# Side-chain swaps in an antibody Fv against a cyclophilin-like protein

The target is a cyclophilin-like domain-containing protein from Actinomycetes.

Target sequence: MRIQISIGGERLTATLSEGAAVRDLVAQLPVTVYMVDHGQFEKTGRLPSPLSREGQPDGADPDVGDVGYYAPGNDLVLYYGDQSYFPGIVILGRLDGDAAQRLARLDGPVRARVEARDD

Starting Fv, with each chain numbered sequentially: VH: QVQLQQSGAELVRPGTSVKVSCKASGYTSTSEIIQWIKQRPGQGLEWIGVILLDLSASDYNANFKGKATLTADKSSSIVYMQLSSLTSDDSAVYFCARGSPYPYSPLEYWGQGTTLTVSS VL: DVVMTQTPLSLPVSLGDQASISCSSSQSLLGSNGNNYLHWYLQKPGQSPKLLIYKASNRASGVPDRFSGSGSGTYFTLKISRVEAEDLGVYFCSQYYTYRFTFGGGTKLEIK

The two are predicted to dock like this:
Amino acid sequence: MRIQISIGGERLTATLSEGAAVRDLVAQLPVTVYMVDHGQFEKTGRLPSPLSREGQPDGADPDVGDVGYYAPGNDLVLYYGDQSYFPGIVILGRLDGDAAQRLARLDGPVRARVEARDD
Amino acid sequence: QVQLQQSGAELVRPGTSVKVSCKASGYTSTSEIIQWIKQRPGQGLEWIGVILLDLSASDYNANFKGKATLTADKSSSIVYMQLSSLTSDDSAVYFCARGSPYPYSPLEYWGQGTTLTVSS
Amino acid sequence: DVVMTQTPLSLPVSLGDQASISCSSSQSLLGSNGNNYLHWYLQKPGQSPKLLIYKASNRASGVPDRFSGSGSGTYFTLKISRVEAEDLGVYFCSQYYTYRFTFGGGTKLEIK
């Protein structure tokens, strides 16, 4: 499953894994998410509805380029810096190509439009 | 008025285990993130680990893996820290603390502390 | 882990003095959003730590304006313009820029 993220004049794509969390995300698309930076690690913004954590471990250790979900905040997270393990993180997929580097250069706060791609 | 109420002081023998509780109350959200901190007498503060109350999901400082186990009872809003294989090095005051439900937030609320004495 | 180094370890003062406490970190705590994820706590004798300053320079609720925090990146300072008896205790800096809390070793503010 692929999504497009239109953010700050950039058009990014991401490839999502399989599972209940991804299905719940795709079911909400298209969405506009108001995203803010946290540290030099991630842009984060609240989703309209929660995602299922069925079949997911208790947390994750996100890598640069991960597309994540932080369950306690109901947030979509786009990682552009290294982080360590934290409980409550679900990894949904990966940003394609050089998208993480492009994301890191965008000033926040910023609106992101997220939509499913058919290709 | 968020409050964190901890269980009372413990006097225990080496080689045993102990379980300390921390009850959260107030009009906070259901998403609680509780940190645990150790303070030995006359020494500084050492982070033990974190637990997300609603998810019962936790993580630890490497120095406390195998020593501390964090669990939660969501229905009562209580988190627990079990310390195992106790030695005199475990004698300390233990605090639970919280801020917002996000990482990176300062620890705005602290429990009163639980004094653990391991008598050799 | 991020190493936090406080100086001095002990700071004897007379009431009414100015006091200054330094804290340095082994890596920058400055985020791309302009925030410094450095916090200050005061632990009075027999009490739990209490949040004093968050994000380097913001006073927590109820903290008197004689307390001020400053600094950015790797070096931070807490100042008390006129020390009062209620200010005595141990001051800790801490970082929560990463998912791993670390604390400075503490600075004991005590009467000369």

All structures and binding outcomes here are computed predictions, not laboratory measurements.

## 1. Light-chain Y99→R

This variant ranked worse than the starting design, which remained the incumbent. In CDR-L3, the tyrosine had lain against target Q83, S84, Y85, F86 and I89. Arginine formed a salt bridge with target E42 but kept only F86 from that patch, and heavy-chain P101 lost its backbone hydrogen bond to target Y70. The charge pair apparently could not replace a broad aromatic surface.

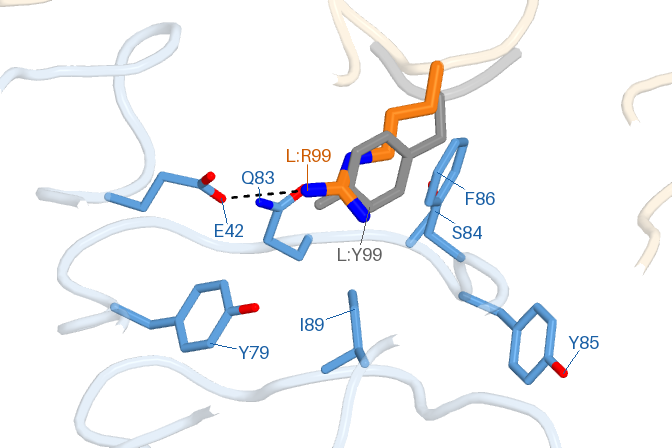
Light-chain Y99→R beside target E42, Q83 and F86, with the old side chain gray, the new one orange and target residues blue. Throughout, dashed lines are the polar contacts of just the one model drawn; the text follows the consensus of the predictions, so the two can differ.

## 2. Heavy-chain Y102→K

Predicted affinity fell, and the swap was dropped. This CDR-H3 tyrosine had hydrogen-bonded to target R46 and D75 while resting against Y70, G73 and D75. Lysine offered only a salt bridge to D75. Although light-chain S32 gained a hydrogen bond to target D37, losing the ring's packing probably mattered more.

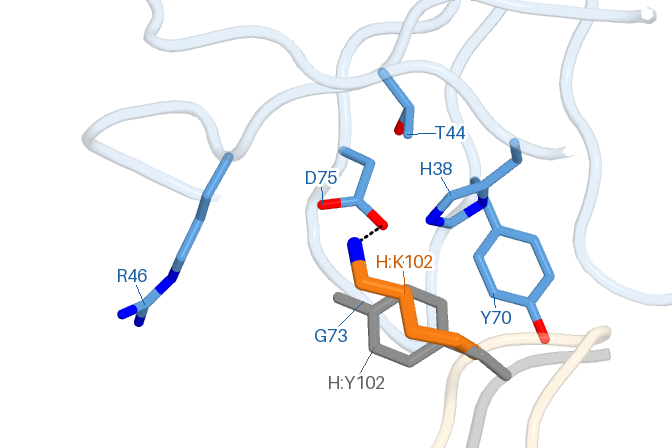
Heavy-chain Y102→K among target R46, Y70, G73 and D75.

## 3. Heavy-chain S31→T

The prediction was essentially unchanged, so the incumbent stayed. Serine in CDR-H1 had touched target P72, whereas threonine made no lasting contact, suggesting that this touch contributed little.

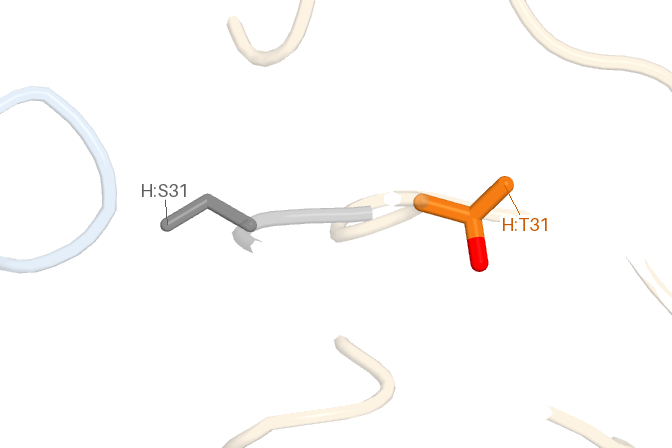
Heavy-chain S31→T, with the old binder laid onto the new pose and no target residue near enough to draw.

## 4. Light-chain Y99→A

The variant came out far behind in the prediction and was discarded. It could not be placed reliably on the target, so its contacts are unknown. A methyl group presumably left bare the surface that tyrosine had covered on target Q83 through F86 and I89.

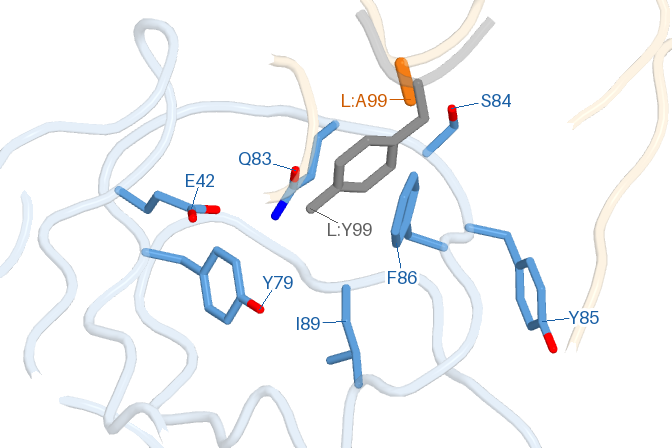
Light-chain Y99→A with target Q83, S84, Y85, F86 and I89.

## 5. Light-chain S32→N

The modelled interface improved, making this variant the incumbent. Serine in CDR-L1 had hydrogen-bonded to target Y80 and to the backbone of G39. Asparagine gave up the side-chain bond to G39, but kept the backbone-to-backbone one, still bonded to Y80 and added packing against Q40. The larger amide may have filled this polar site more fully.

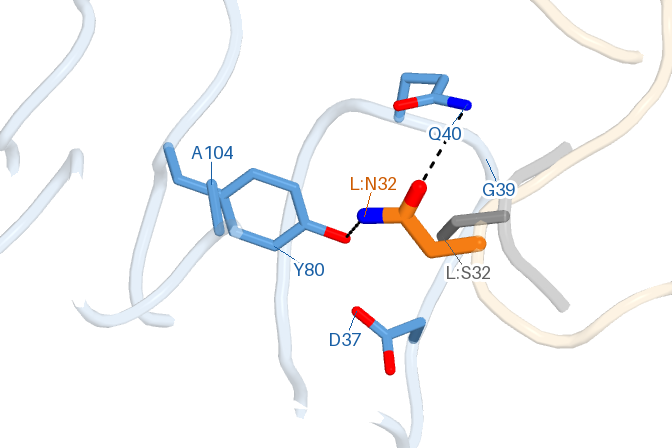
Light-chain S32→N near target G39, Q40 and Y80.

## 6. Light-chain L30→F

This swap ranked level with the incumbent and was not kept. Leucine and phenylalanine alike only grazed target Q40, so the CDR-L1 side chain seemed to have little to grip. A new hydrogen bond from light-chain Y99 to target E42 brought no net benefit.

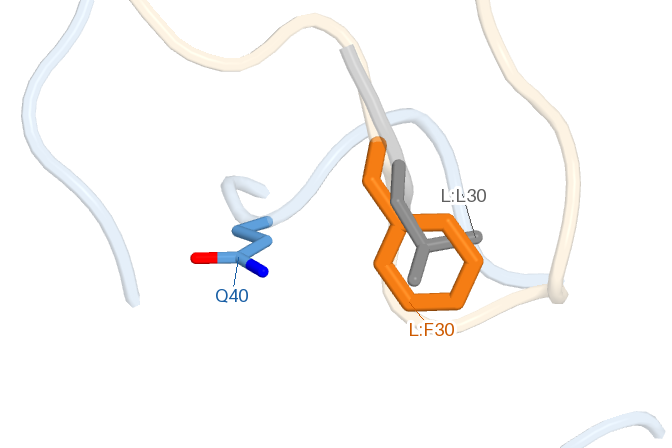
Light-chain L30→F next to target Q40.

## 7. Light-chain Y99→D

The result was a predicted loss, and tyrosine stayed. Aspartate touched only target S84, abandoning the rest of the patch, while heavy-chain Y104 lost its hydrogen bond and packing with target E42. A short, acidic side chain was probably ill suited to both the greasy F86 and I89 and the nearby negative charge of E42.

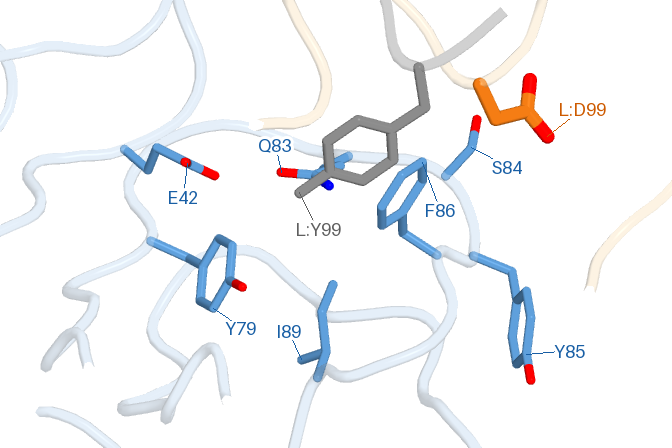
Light-chain Y99→D with target E42, S84, F86 and I89.

## 8. Light-chain Y96→T

Predicted affinity fell steeply, leaving the incumbent in place. This CDR-L3 tyrosine had merely brushed target F86, and threonine made no consistent contact. Elsewhere, heavy-chain Y102 lost its packing against target Y70 and G73 and its hydrogen bond to D75. Position 96 may therefore support the neighboring loops, a job that a small, branched side chain could do poorly.

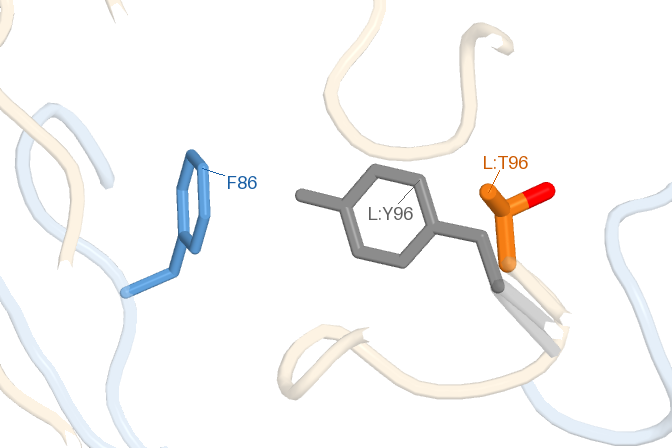
Light-chain Y96→T beside target F86.

## 9. Heavy-chain L55→G

This variant ranked far worse and was set aside. The CDR-H2 leucine had leaned on target R53 and P72, and without it no dependable binding arrangement emerged. Glycine removes the hydrophobic side chain and loosens the backbone, and either effect could have been responsible.

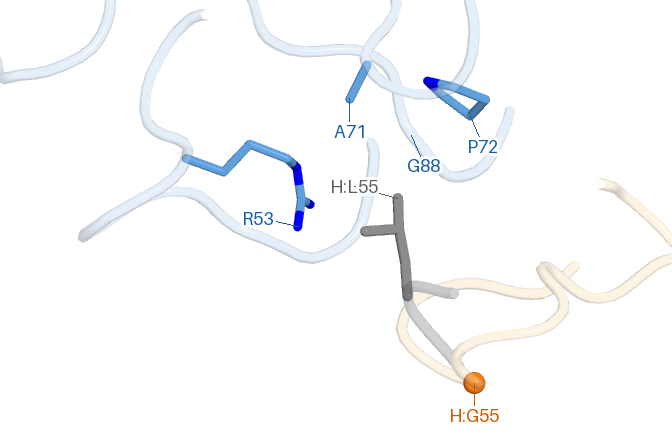
Heavy-chain L55→G, laid onto the earlier design's pose, with target R53 and P72.

## 10. Heavy-chain I33→V

A predicted gain made this the new incumbent. Isoleucine in CDR-H1 had only skimmed target Y70. Valine settled against target P72, as did heavy-chain P101, although heavy-chain Y102 lost its hydrogen bond to target D75. Trimming a methyl group may have let the loops sit more closely around the target proline.

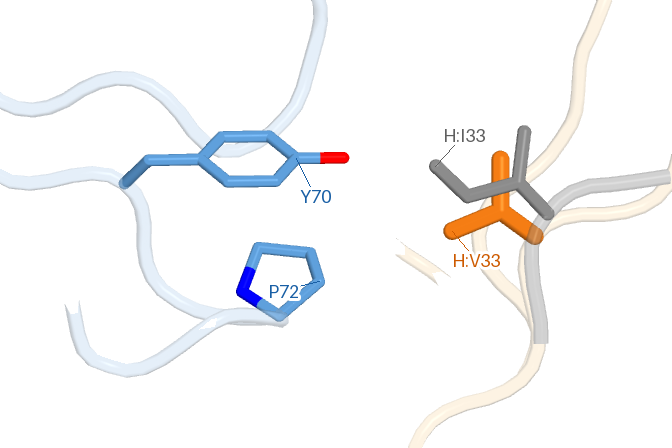
Heavy-chain I33→V near target Y70 and P72.

## 11. Heavy-chain L52→K

The modelled interface deteriorated sharply, and the swap was rejected. Leucine in CDR-H2 had nestled against target P72 and P87, whereas the lysine variant had no trustworthy placement. Proline rings offer a nonpolar surface with nothing to balance a positive charge, which is a likely explanation.

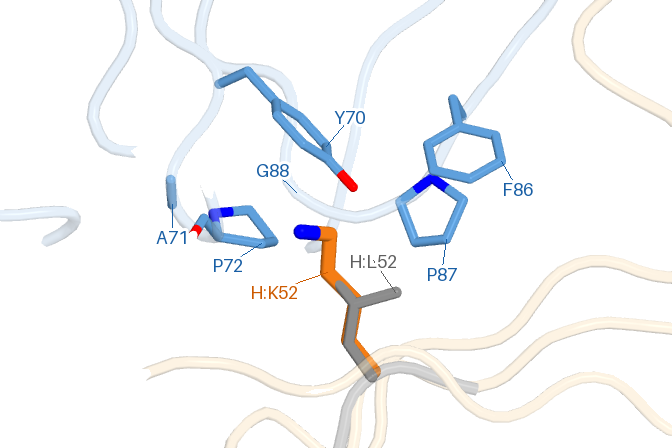
Heavy-chain L52→K, laid onto the earlier design's pose, with target P72, F86 and P87.

## 12. Light-chain Y99→F

Predicted affinity held steady, and the incumbent was retained. Phenylalanine kept the contacts with target Q83, S84 and F86 but not Y85 or I89, while heavy-chain Y104 gained packing against target F41. Set beside the arginine, alanine and aspartate variants, this suggested that the ring mattered more than its hydroxyl.

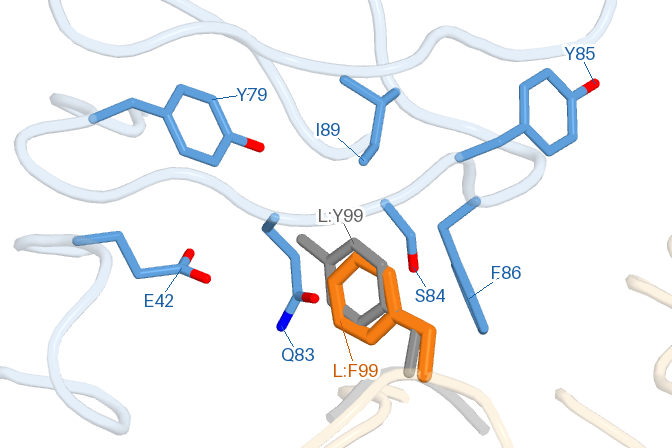
Light-chain Y99→F against target Q83, S84 and F86.

## 13. Light-chain Y97→M

The variant came out ahead in the prediction and took over as incumbent. Tyrosine in CDR-L3 had contacted target G39 and F41. Methionine kept both, reached Q40 and made a backbone hydrogen bond to Q83. Light-chain L30 also regained a backbone hydrogen bond to target Q40, though heavy-chain V33 and P101 slipped off target P72. A flexible side chain perhaps followed this loop better than a rigid ring.

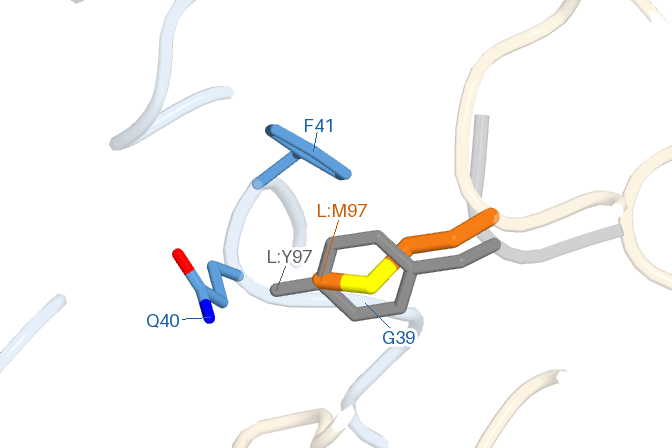
Light-chain Y97→M along target G39, Q40 and F41.

## 14. Light-chain Y96→H

The prediction showed neither gain nor loss, so tyrosine remained. Histidine gave up the faint contact with target F86, while heavy-chain P101 returned to target P72 and light-chain Y99 picked up target Y85. Since histidine was tolerated where threonine was not, a flat ring here may matter for the antibody's own shape.

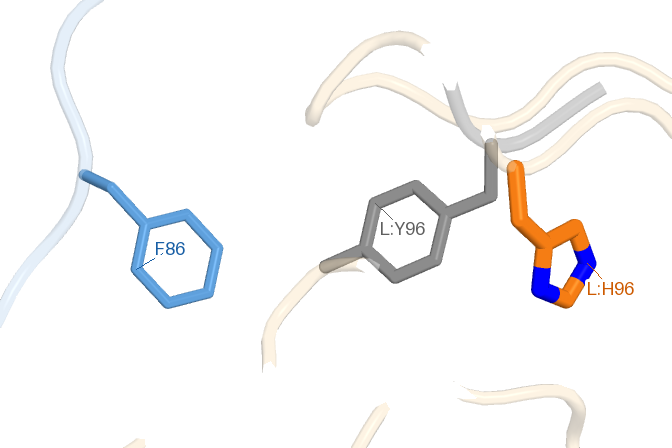
Light-chain Y96→H beside target F86.

## 15. Heavy-chain P101→N / light-chain N35→E

Predicted affinity rose, and both swaps entered the incumbent. In CDR-H3, asparagine preserved proline's backbone hydrogen bond to target Y70 and added a bond to the backbone of P72, something proline's side chain cannot do. Position 35 in CDR-L1 had no persistent target contact before or after. Light-chain Y99 also gained a backbone hydrogen bond to target Q83. The new bonds offer a plausible explanation, but neither swap was tested alone, so neither can be credited.

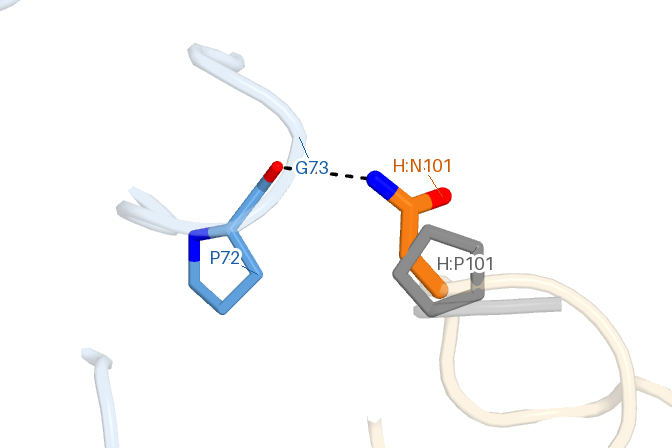
Heavy-chain P101→N near target P72 and G73.

## 16. Light-chain L30→F / light-chain Y99→P

The pair ranked worse and was not adopted. Position 30 traded its backbone hydrogen bond to target Q40 for a glancing touch. At position 99, proline kept packing against target S84 and F86 but lost I89 and the hydrogen bonds to E42, Y79 and Q83.

Light-chain N32 gained contact with target Q40, while light-chain M97 lost it and shifted its backbone bond from target Q83 to H38. Heavy-chain Y102 also left target Y70. Because L30→F alone had been neutral in an earlier incumbent, proline is the likelier cause, though it was not isolated.

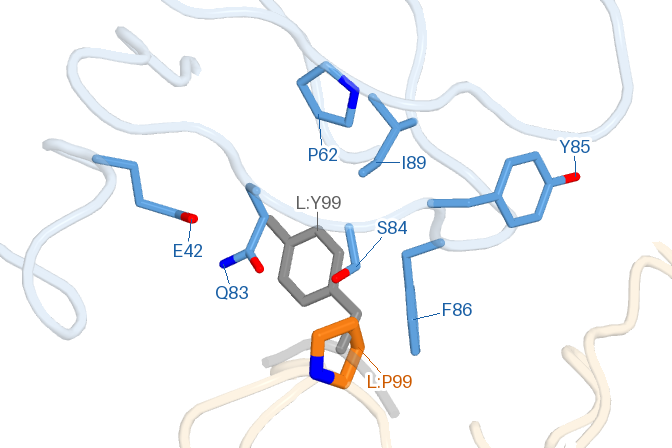
Light-chain Y99→P with target E42, Q83, S84, F86 and I89.

## The final design

Variant 15 was the best overall, ranking far better than the start, with a confidently predicted interface. It carried heavy-chain I33→V / P101→N and light-chain S32→N / N35→E / Y97→M.

Final sequence: VH: QVQLQQSGAELVRPGTSVKVSCKASGYTSTSEVIQWIKQRPGQGLEWIGVILLDLSASDYNANFKGKATLTADKSSSIVYMQLSSLTSDDSAVYFCARGSNYPYSPLEYWGQGTTLTVSS VL: DVVMTQTPLSLPVSLGDQASISCSSSQSLLGNNGENYLHWYLQKPGQSPKLLIYKASNRASGVPDRFSGSGSGTYFTLKISRVEAEDLGVYFCSQYMTYRFTFGGGTKLEIK

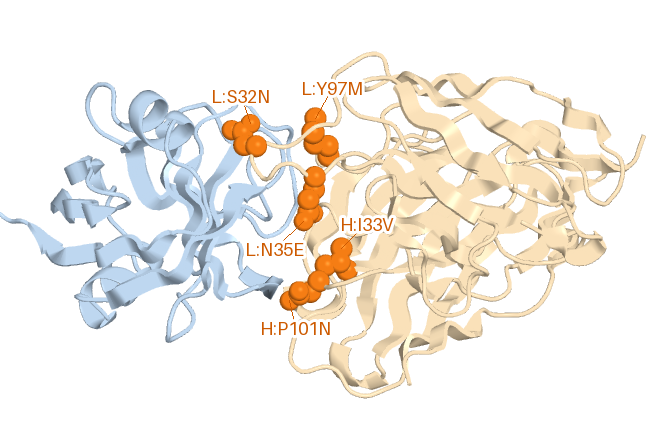
The final complex, with the target pale blue, the binder pale orange and side chains that differ from the start as orange spheres.

## What the predictions favor for this target

Around target P72, F86 and P87, the predictions favor nonpolar cover: leucines at heavy-chain 52 and 55, with valine preferred over isoleucine at heavy-chain 33. They also favor aromatic rings at light-chain 99, against target Q83, S84 and F86, and at heavy-chain 102, against target Y70. Light-chain 96 appears to need a ring despite scarcely meeting the target. Heavy-chain Y104 engaged target H38, F41, E42 and Q83 in the final model but was never varied.

Along the target stretch from D37 to F41, the preferred partners are a hydrogen-bonding asparagine at light-chain 32 and a flexible methionine at light-chain 97. Asparagine at heavy-chain 101 reaches the target backbone at P72, though it was favored only together with light-chain E35.

The predictions argue against trading the key rings for salt bridges, placing a charge against the target's prolines, or substituting small side chains at heavy-chain 55 or light-chain 96 and 99.